The binder covers a largely helical surface, with adjoining loops, on a SUF system NifU family Fe-S cluster assembly protein from a Chloroflexota bacterium. It is a nanobody of 125 residues. All structures here are computed, and every change in binding is a prediction rather than a measurement.

Target sequence: MRSGIGHLDEVDRYIVEDHCRNPRNIDPISDYNAEANIDNPFCGDEVTVQLRMEDDRVSAICVHGSGCAITQASASMMGELVEGKRHSEVANSATIMRRMLTEGQEPDADDADAIGDAISLRDVSRFPIRIKCALLAWATLEDAIESLGG

Starting binder sequence: QVQLVESGGGSVQAGGSLRLSCAASGSTSSLGQFGWFRQAPGKEREGVAALLREIGFTYYANSVKGRFTVSLDNAKNTVYLQMNSLKPEDTALYYCAASNLVSYRFLPESVYAYWGQGTQVTVSA

Backbone model:
Amino acid sequence: MRSGIGHLDEVDRYIVEDHCRNPRNIDPISDYNAEANIDNPFCGDEVTVQLRMEDDRVSAICVHGSGCAITQASASMMGELVEGKRHSEVANSATIMRRMLTEGQEPDADDADAIGDAISLRDVSRFPIRIKCALLAWATLEDAIESLGG
Amino acid sequence: QVQLVESGGGSVQAGGSLRLSCAASGSTSSLGQFGWFRQAPGKEREGVAALLREIGFTYYANSVKGRFTVSLDNAKNTVYLQMNSLKPEDTALYYCAASNLVSYRFLPESVYAYWGQGTQVTVSA
């Protein structure tokens, strides 16, 4: 049961559910040059990221998330958002996500644009046990990108 | 299996109004989101407005907020773009697009499976 989304407003929940039913960026990519996987064995949530970084840009990304609806939706939202973006834009989006979820900080209009559909996760900050679900995909992405830096 | 046909374009002086229509036909039951896009000469195509079909949520580009309104007539399977207070900068070829997916924002163009042919809007100073 994915009861963690029952507290979201109607539009947020509708978008979260769509990302779960129709996950984005799940097709395998050829010639990825970075990857990472993070799983939580106690709750079963897991995210796998494979990406190709070219000219400081995420030129392709494949993301799989499993576990609660929030983990699945967050993985899908992250993959769609970061595809085609420069590393600096990705880092900015990750910072906005962490502030929104851990500090309860409502994004302004520009910050909302920088995180796209992930704005639908803004009320997750009220449920501490769910914050890690929403951030797992972003942590996995960070690990994948850091693997390129050596 | 979905066809989108725009109409209602034309020429108008600045400050005027136009209403664009996008008639959807075919297998429309799976569509989740409609979008209006525009492409001005020499510019990349940009999102203007989007509407989530099932729940009526709408999203607008900052450049058109307060001036444009997107709406849906479910009985006619027709999406409208009411454009008020038009400016010369609004001159563009306007496209209707649809996807099975939904978003708070414009979906990436590559995931809009269905596009209309475009209708020209010209706003003179």

Numbering runs sequentially along each chain and follows no antibody scheme. Mutations are always in the binder, and each variant is built on and compared with the reference, the best design up to that point.

The first variant is P108->K, in CDR3, where the proline grazes target E80. Predicted affinity improves greatly, and the variant becomes the reference. The lysine has no steady partner, while binder I55 gains contact with target E10 and binder Y104 loses a hydrogen bond to the backbone of target D12. These contacts do not explain so large a gain, which may come from a change in loop conformation.

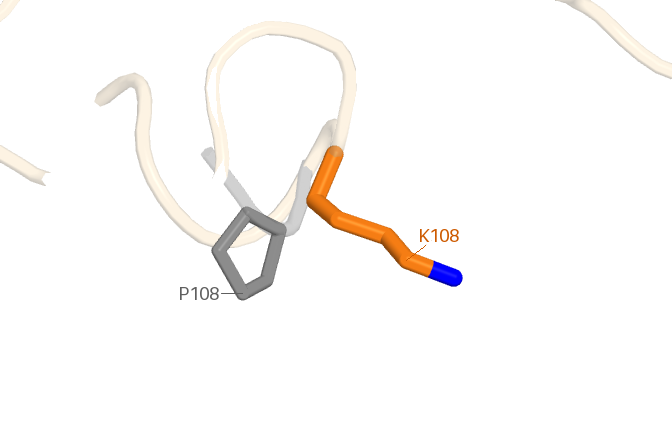
P108->K, with the old binder laid onto the new pose and the old side chain gray and the new one orange; target residues, blue in close-ups, are too distant to be drawn here. In every panel, a dashed line is a polar contact in that particular model; a bond that most other predictions lack is treated as absent in the text.

N100->D alters a CDR3 asparagine at the fringe of target D18. After this mutation, the binder is predicted to hold the target more loosely than the reference does, and N100 stays. The aspartate makes no lasting contact, possibly because D18 repels its negative charge.

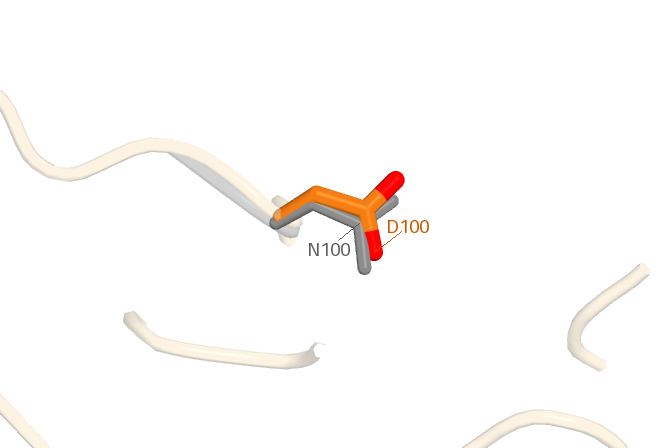
N100->D, with no target residue near enough to be drawn.

The next variant is I55->G + R105->K. In CDR2, I55 lies against target E10, V11 and Y14, while R105 in CDR3 brushes target G116 and D117. The modelled hold is far looser, and neither mutation is kept. G55 only skims E10, K105 only skims D117, and binder Y104 trades a hydrogen bond with target R122 for one with the D12 backbone. Lost hydrophobic packing at 55 is a plausible cause, although the mutations are not separated.

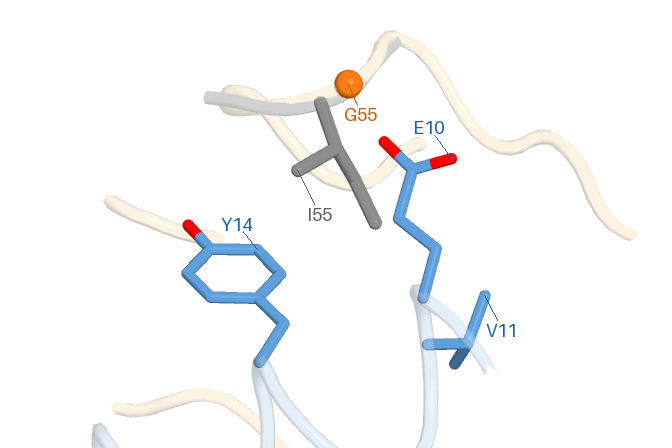
I55->G beside target E10, V11 and Y14.

Y104->H replaces a CDR3 tyrosine that contacts target V11, D12, I15, I119 and S120, hydrogen-bonds to D12 and R122, and binds D117 through its backbone. With this mutation the target is expected to be held more tightly, and the variant becomes the reference. Histidine retains only the packing against I15 and I119 and the backbone bond. The smaller ring may fit more easily, since the contacts alone show no gain.

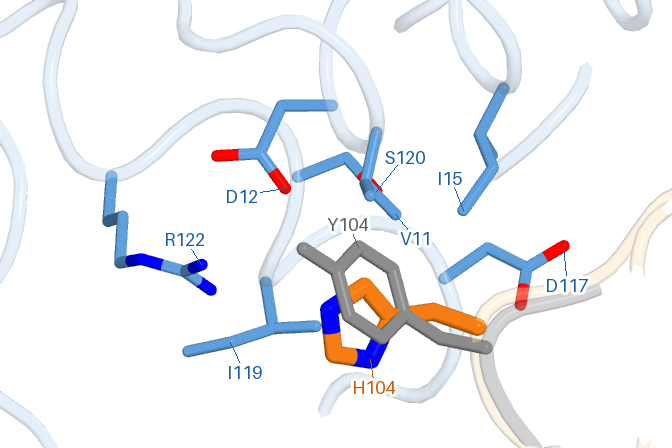
Y104->H among target V11, D12, I15, D117, I119, S120 and R122.

V102->F + R105->Q changes two CDR3 positions. V102 rests against target Y14 and D18, with backbone hydrogen bonds to D18 and R24, and R105 now forms salt bridges with target E80 and D117 and touches G116. Predicted affinity falls sharply, and the pair is dropped. F102 keeps the valine's contacts, Q105 keeps only G116, and binder H104 gains a hydrogen bond to target D12. Either crowding at 102 or the lost salt bridges could be responsible.

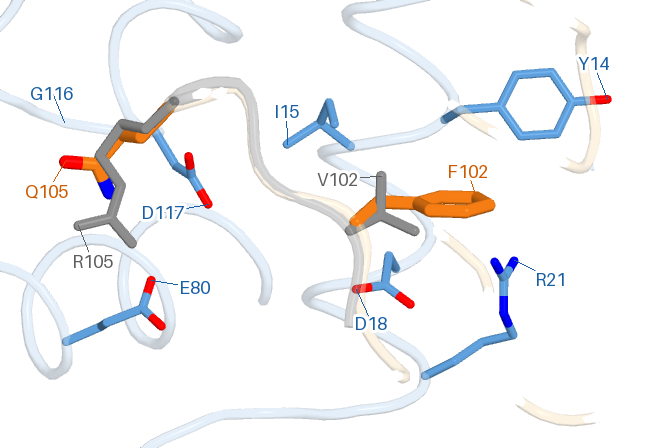
V102->F + R105->Q near target Y14, D18, E80, G116 and D117.

In L101->Y + H104->R, the CDR3 leucine being replaced lies against target loop residues N22 and R24, and the histidine against I15 and I119. The variant is predicted to hold the target much more loosely than the reference, which stands. Y101 has the same partners as leucine. R104 adds contact with V11 and a salt bridge to D12, but brings its charge close to target R122. That repulsion, or extra bulk at either position, may outweigh the new contacts.

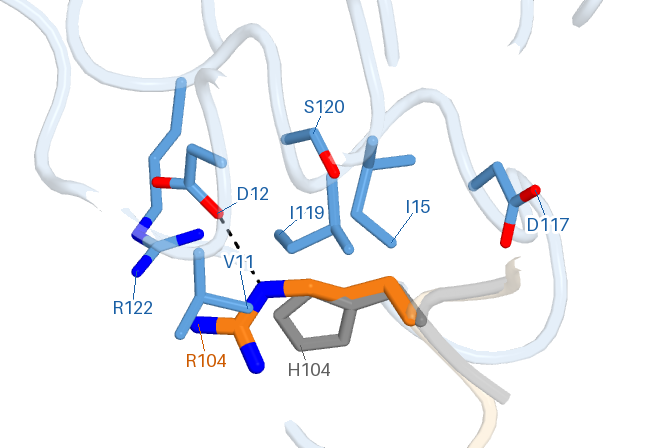
H104->R among target V11, D12, I15, I119 and R122.

R105->M replaces the arginine that pairs with target E80 and D117 and touches G116. The modelled hold is about the same, so the reference is unchanged. Methionine keeps only the G116 contact, while binder H104 comes to rest against D117. The salt bridges apparently contribute little, as is common for charge pairs exposed to water.

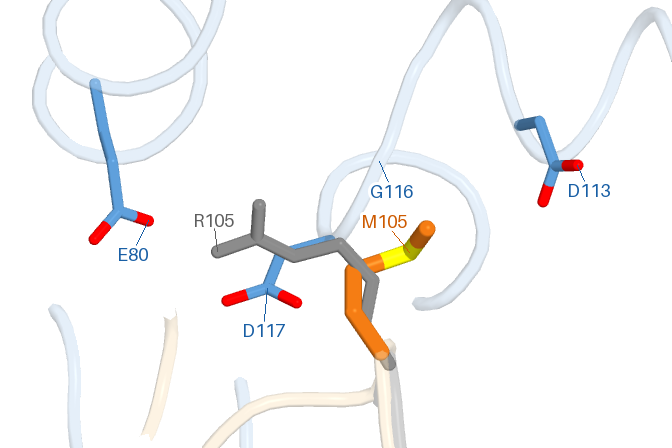
R105->M near target E80, D113, G116 and D117.

V102->A trims the side chain that faces target Y14 and D18. With alanine here, the target is expected to be held more tightly, and the mutation is carried forward. Both contacts persist, as do the backbone hydrogen bonds to D18 and R24. A likely reading is that the backbone does the work, and a small side chain lets it settle against the helix.

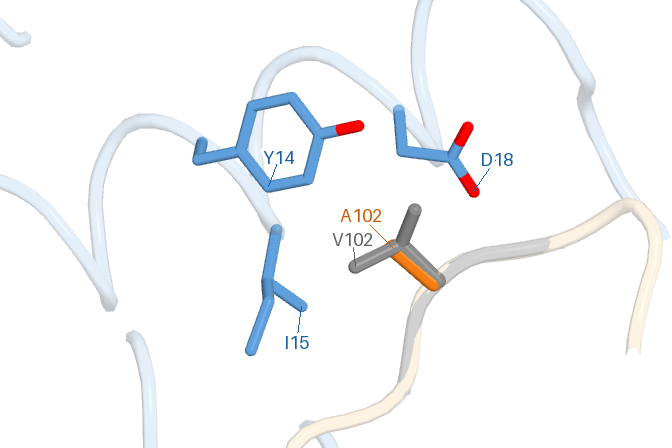
V102->A beside target Y14, I15 and D18.

I55->A + L101->I alters the CDR2 contact with target E10, V11 and Y14 and the CDR3 contact with N22 and R24. Predicted affinity is much worse, and both mutations are discarded. A55 reaches only Y14, and I101 only R24. Packing thins at both sites, which probably explains the loss, though the share of each is unknown.

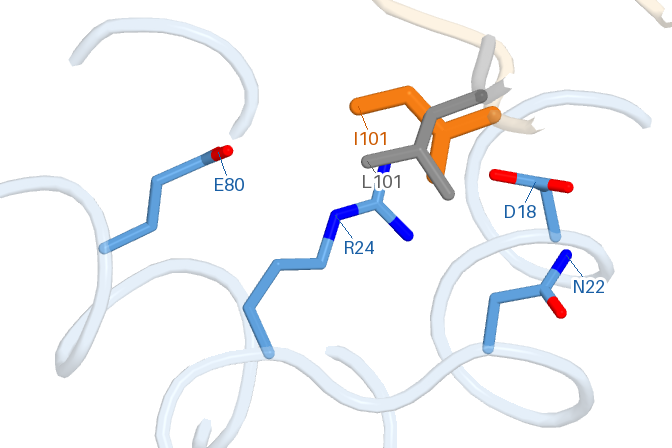
L101->I near target D18, N22, R24 and E80.

A102->N places an amide where alanine meets target Y14 and D18. After this mutation, the predicted hold is looser than that of the reference, and A102 remains. Asparagine preserves the existing contacts and adds a hydrogen bond to D18, while binder E54 gains one to Y14. These bonds seem not to repay the cost of fitting a larger, polar group into a close space.

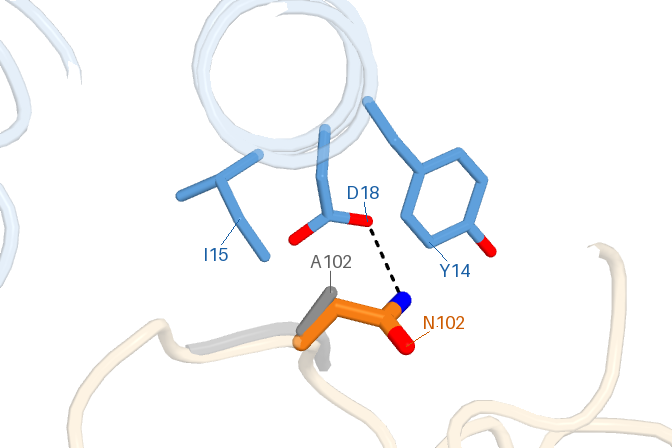
A102->N beside target Y14, I15 and D18.

G32->K + R105->Q combines a change in CDR1, where the glycine lightly touches target Y14, with replacement of the arginine that contacts E80, G116 and D117. The modelled hold is tighter, and this variant becomes the reference. K32 forms a salt bridge with target D18. Q105 gives up the arginine's salt bridges, but stays against G116 and binds D117 through its backbone, and binder E54 gains a hydrogen bond to Y14. The new charge pair is a plausible contributor, but neither mutation is tested alone. The result also suggests that phenylalanine was the main liability in V102->F + R105->Q.

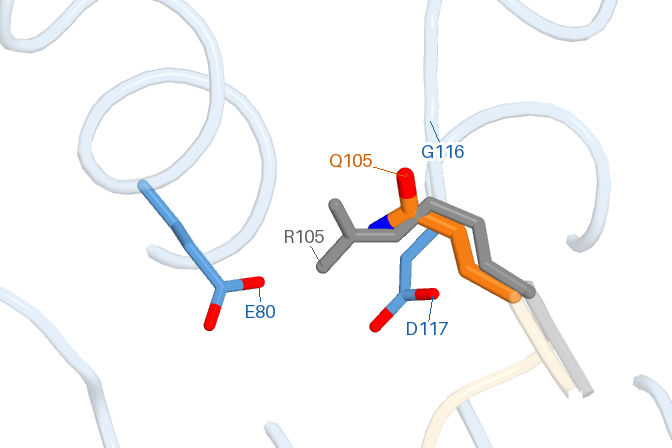
R105->Q near target E80, G116 and D117.

A102->H introduces a ring in place of the methyl group next to target Y14 and D18. The target is expected to be held far more weakly, and the mutation is not adopted. Histidine keeps the backbone bonds and adds hydrogen bonds to Y14 and D18, but binder I55 loses contact with target V11. Its bulk may push the binder out of position, consistent with alanine outperforming every larger residue tried here.

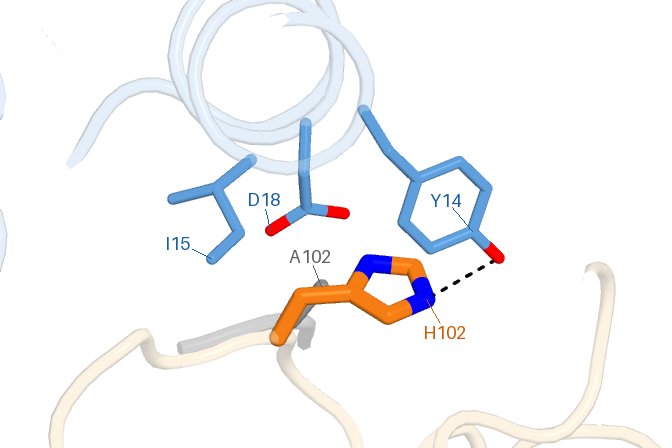
A102->H beside target Y14, I15 and D18.

S103->Y replaces a CDR3 serine that hydrogen-bonds to target D117. Predicted affinity is essentially maintained, and the reference keeps its serine. The tyrosine lies against E80 and D117 and hydrogen-bonds to E80. Binder H104 and Q105 gain contacts with D117, while binder K32 comes near the like charge of target R21. There appears to be room for a ring, with gains and costs roughly cancelling.

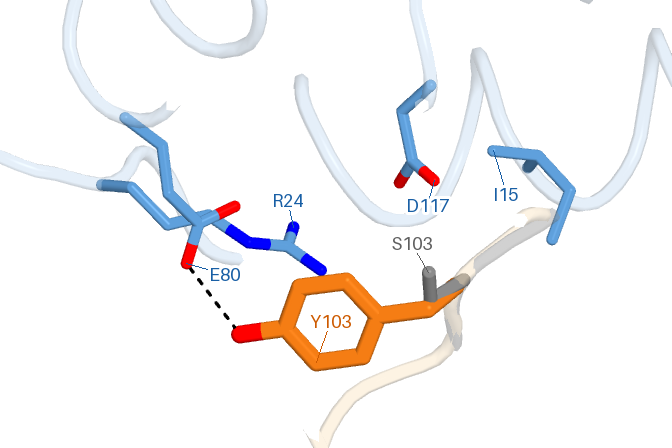
S103->Y near target I15, R24, E80 and D117.

L52->R + F57->W changes two CDR2 residues that rest against target Y14 and V11, respectively. The predicted hold is far looser than that of the reference, and the pair is rejected. The variant has no reliably modelled pose, so its contacts cannot be described. Added charge or bulk may disrupt this hydrophobic patch, but that remains conjecture.

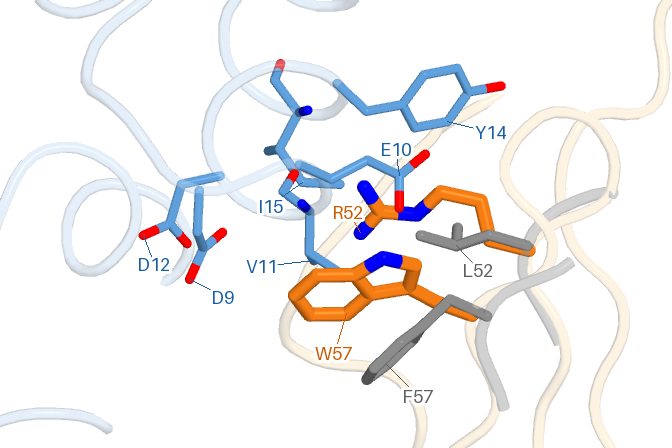
L52->R + F57->W, laid onto the earlier design's pose, near target E10, V11, D12, Y14 and I15.

F57->L alters only the residue that meets target V11. The modelled hold loosens, and F57 is retained. Leucine still touches V11, but binder H104 loses its hydrogen bond to target D12. The flat ring of phenylalanine may cover V11 better and help to orient the binder.

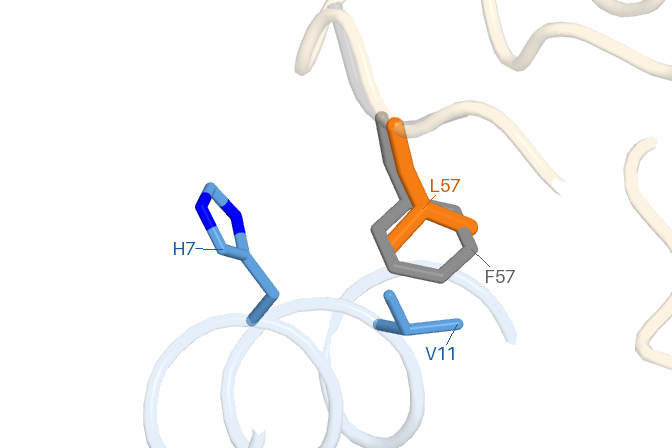
F57->L near target H7 and V11.

H104->N replaces the histidine that now hydrogen-bonds to target D12, contacts I15 and I119, and binds D117 through its backbone. The target is expected to be held about equally tightly, so H104 stays. Asparagine keeps only the backbone bond, but it newly rests against D117 and hydrogen-bonds to S120 and the D117 backbone. Binder Q105 also gains a bond to the backbone of target G116. The new polar contacts appear to compensate for those lost.

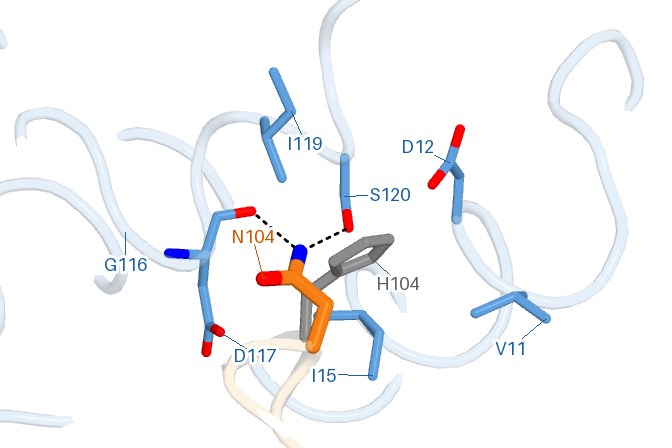
H104->N among target D12, I15, G116, D117, I119 and S120.

L101->T + H104->G shortens the side chain against target N22 and R24 and removes the one against D12, I15 and I119. Predicted affinity worsens, and the reference is unchanged. T101 touches only R24, G104 retains only its backbone bond to D117, and binder K32 approaches target R21. The loss of side-chain contact is a likely cause, but it cannot be assigned to either position.

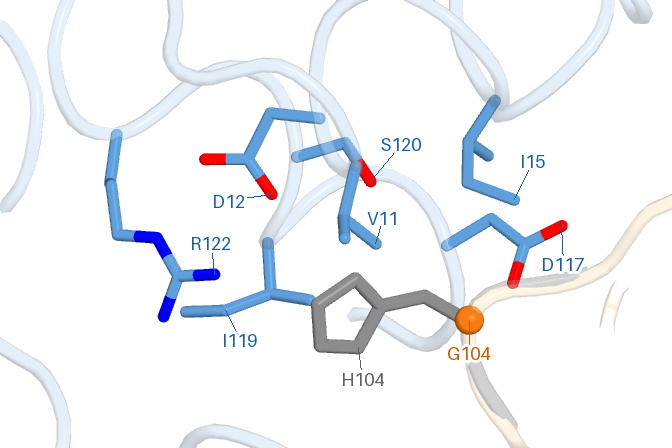
H104->G among target V11, D12, I15, D117, I119 and S120.

The best design overall carries G32->K + V102->A + Y104->H + R105->Q + P108->K. It is predicted to bind far more tightly than the starting binder, and its interface is modelled with confidence.

Final binder sequence: QVQLVESGGGSVQAGGSLRLSCAASGSTSSLKQFGWFRQAPGKEREGVAALLREIGFTYYANSVKGRFTVSLDNAKNTVYLQMNSLKPEDTALYYCAASNLASHQFLKESVYAYWGQGTQVTVSA

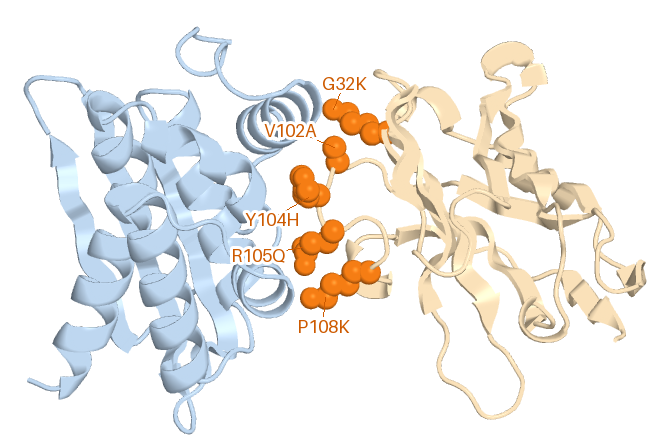
The whole final complex, with the target pale blue, the binder pale orange and the side chains that differ from the start as orange spheres.

On this target, the predictions favor a binder that covers V11 and Y14 with hydrophobic CDR2 side chains (L52, I55 and F57) and anchors its CDR3 backbone to target D18, R24 and D117. Binder position 102 does best with a side chain as small as alanine, and 104 with a medium-sized polar one such as histidine or asparagine. Leucine at 101 spans target N22 and R24, although its replacements are tested only in pairs. Lysine at 108 is strongly favored over proline despite making no steady contact, and lysine at 32, opposite target D18, is favored together with glutamine at 105. Positions 103 and 105 are more tolerant, and 105 need not be charged.

The predictions disfavor larger residues at 102, aspartate at 100 and leucine at 57. On the weaker evidence of paired mutations, they also argue against shrinking I55, enlarging L52 and F57 together, and placing arginine at 104 near target R122. Across these variants, a good fit appears to matter more than additional hydrogen bonds or salt bridges.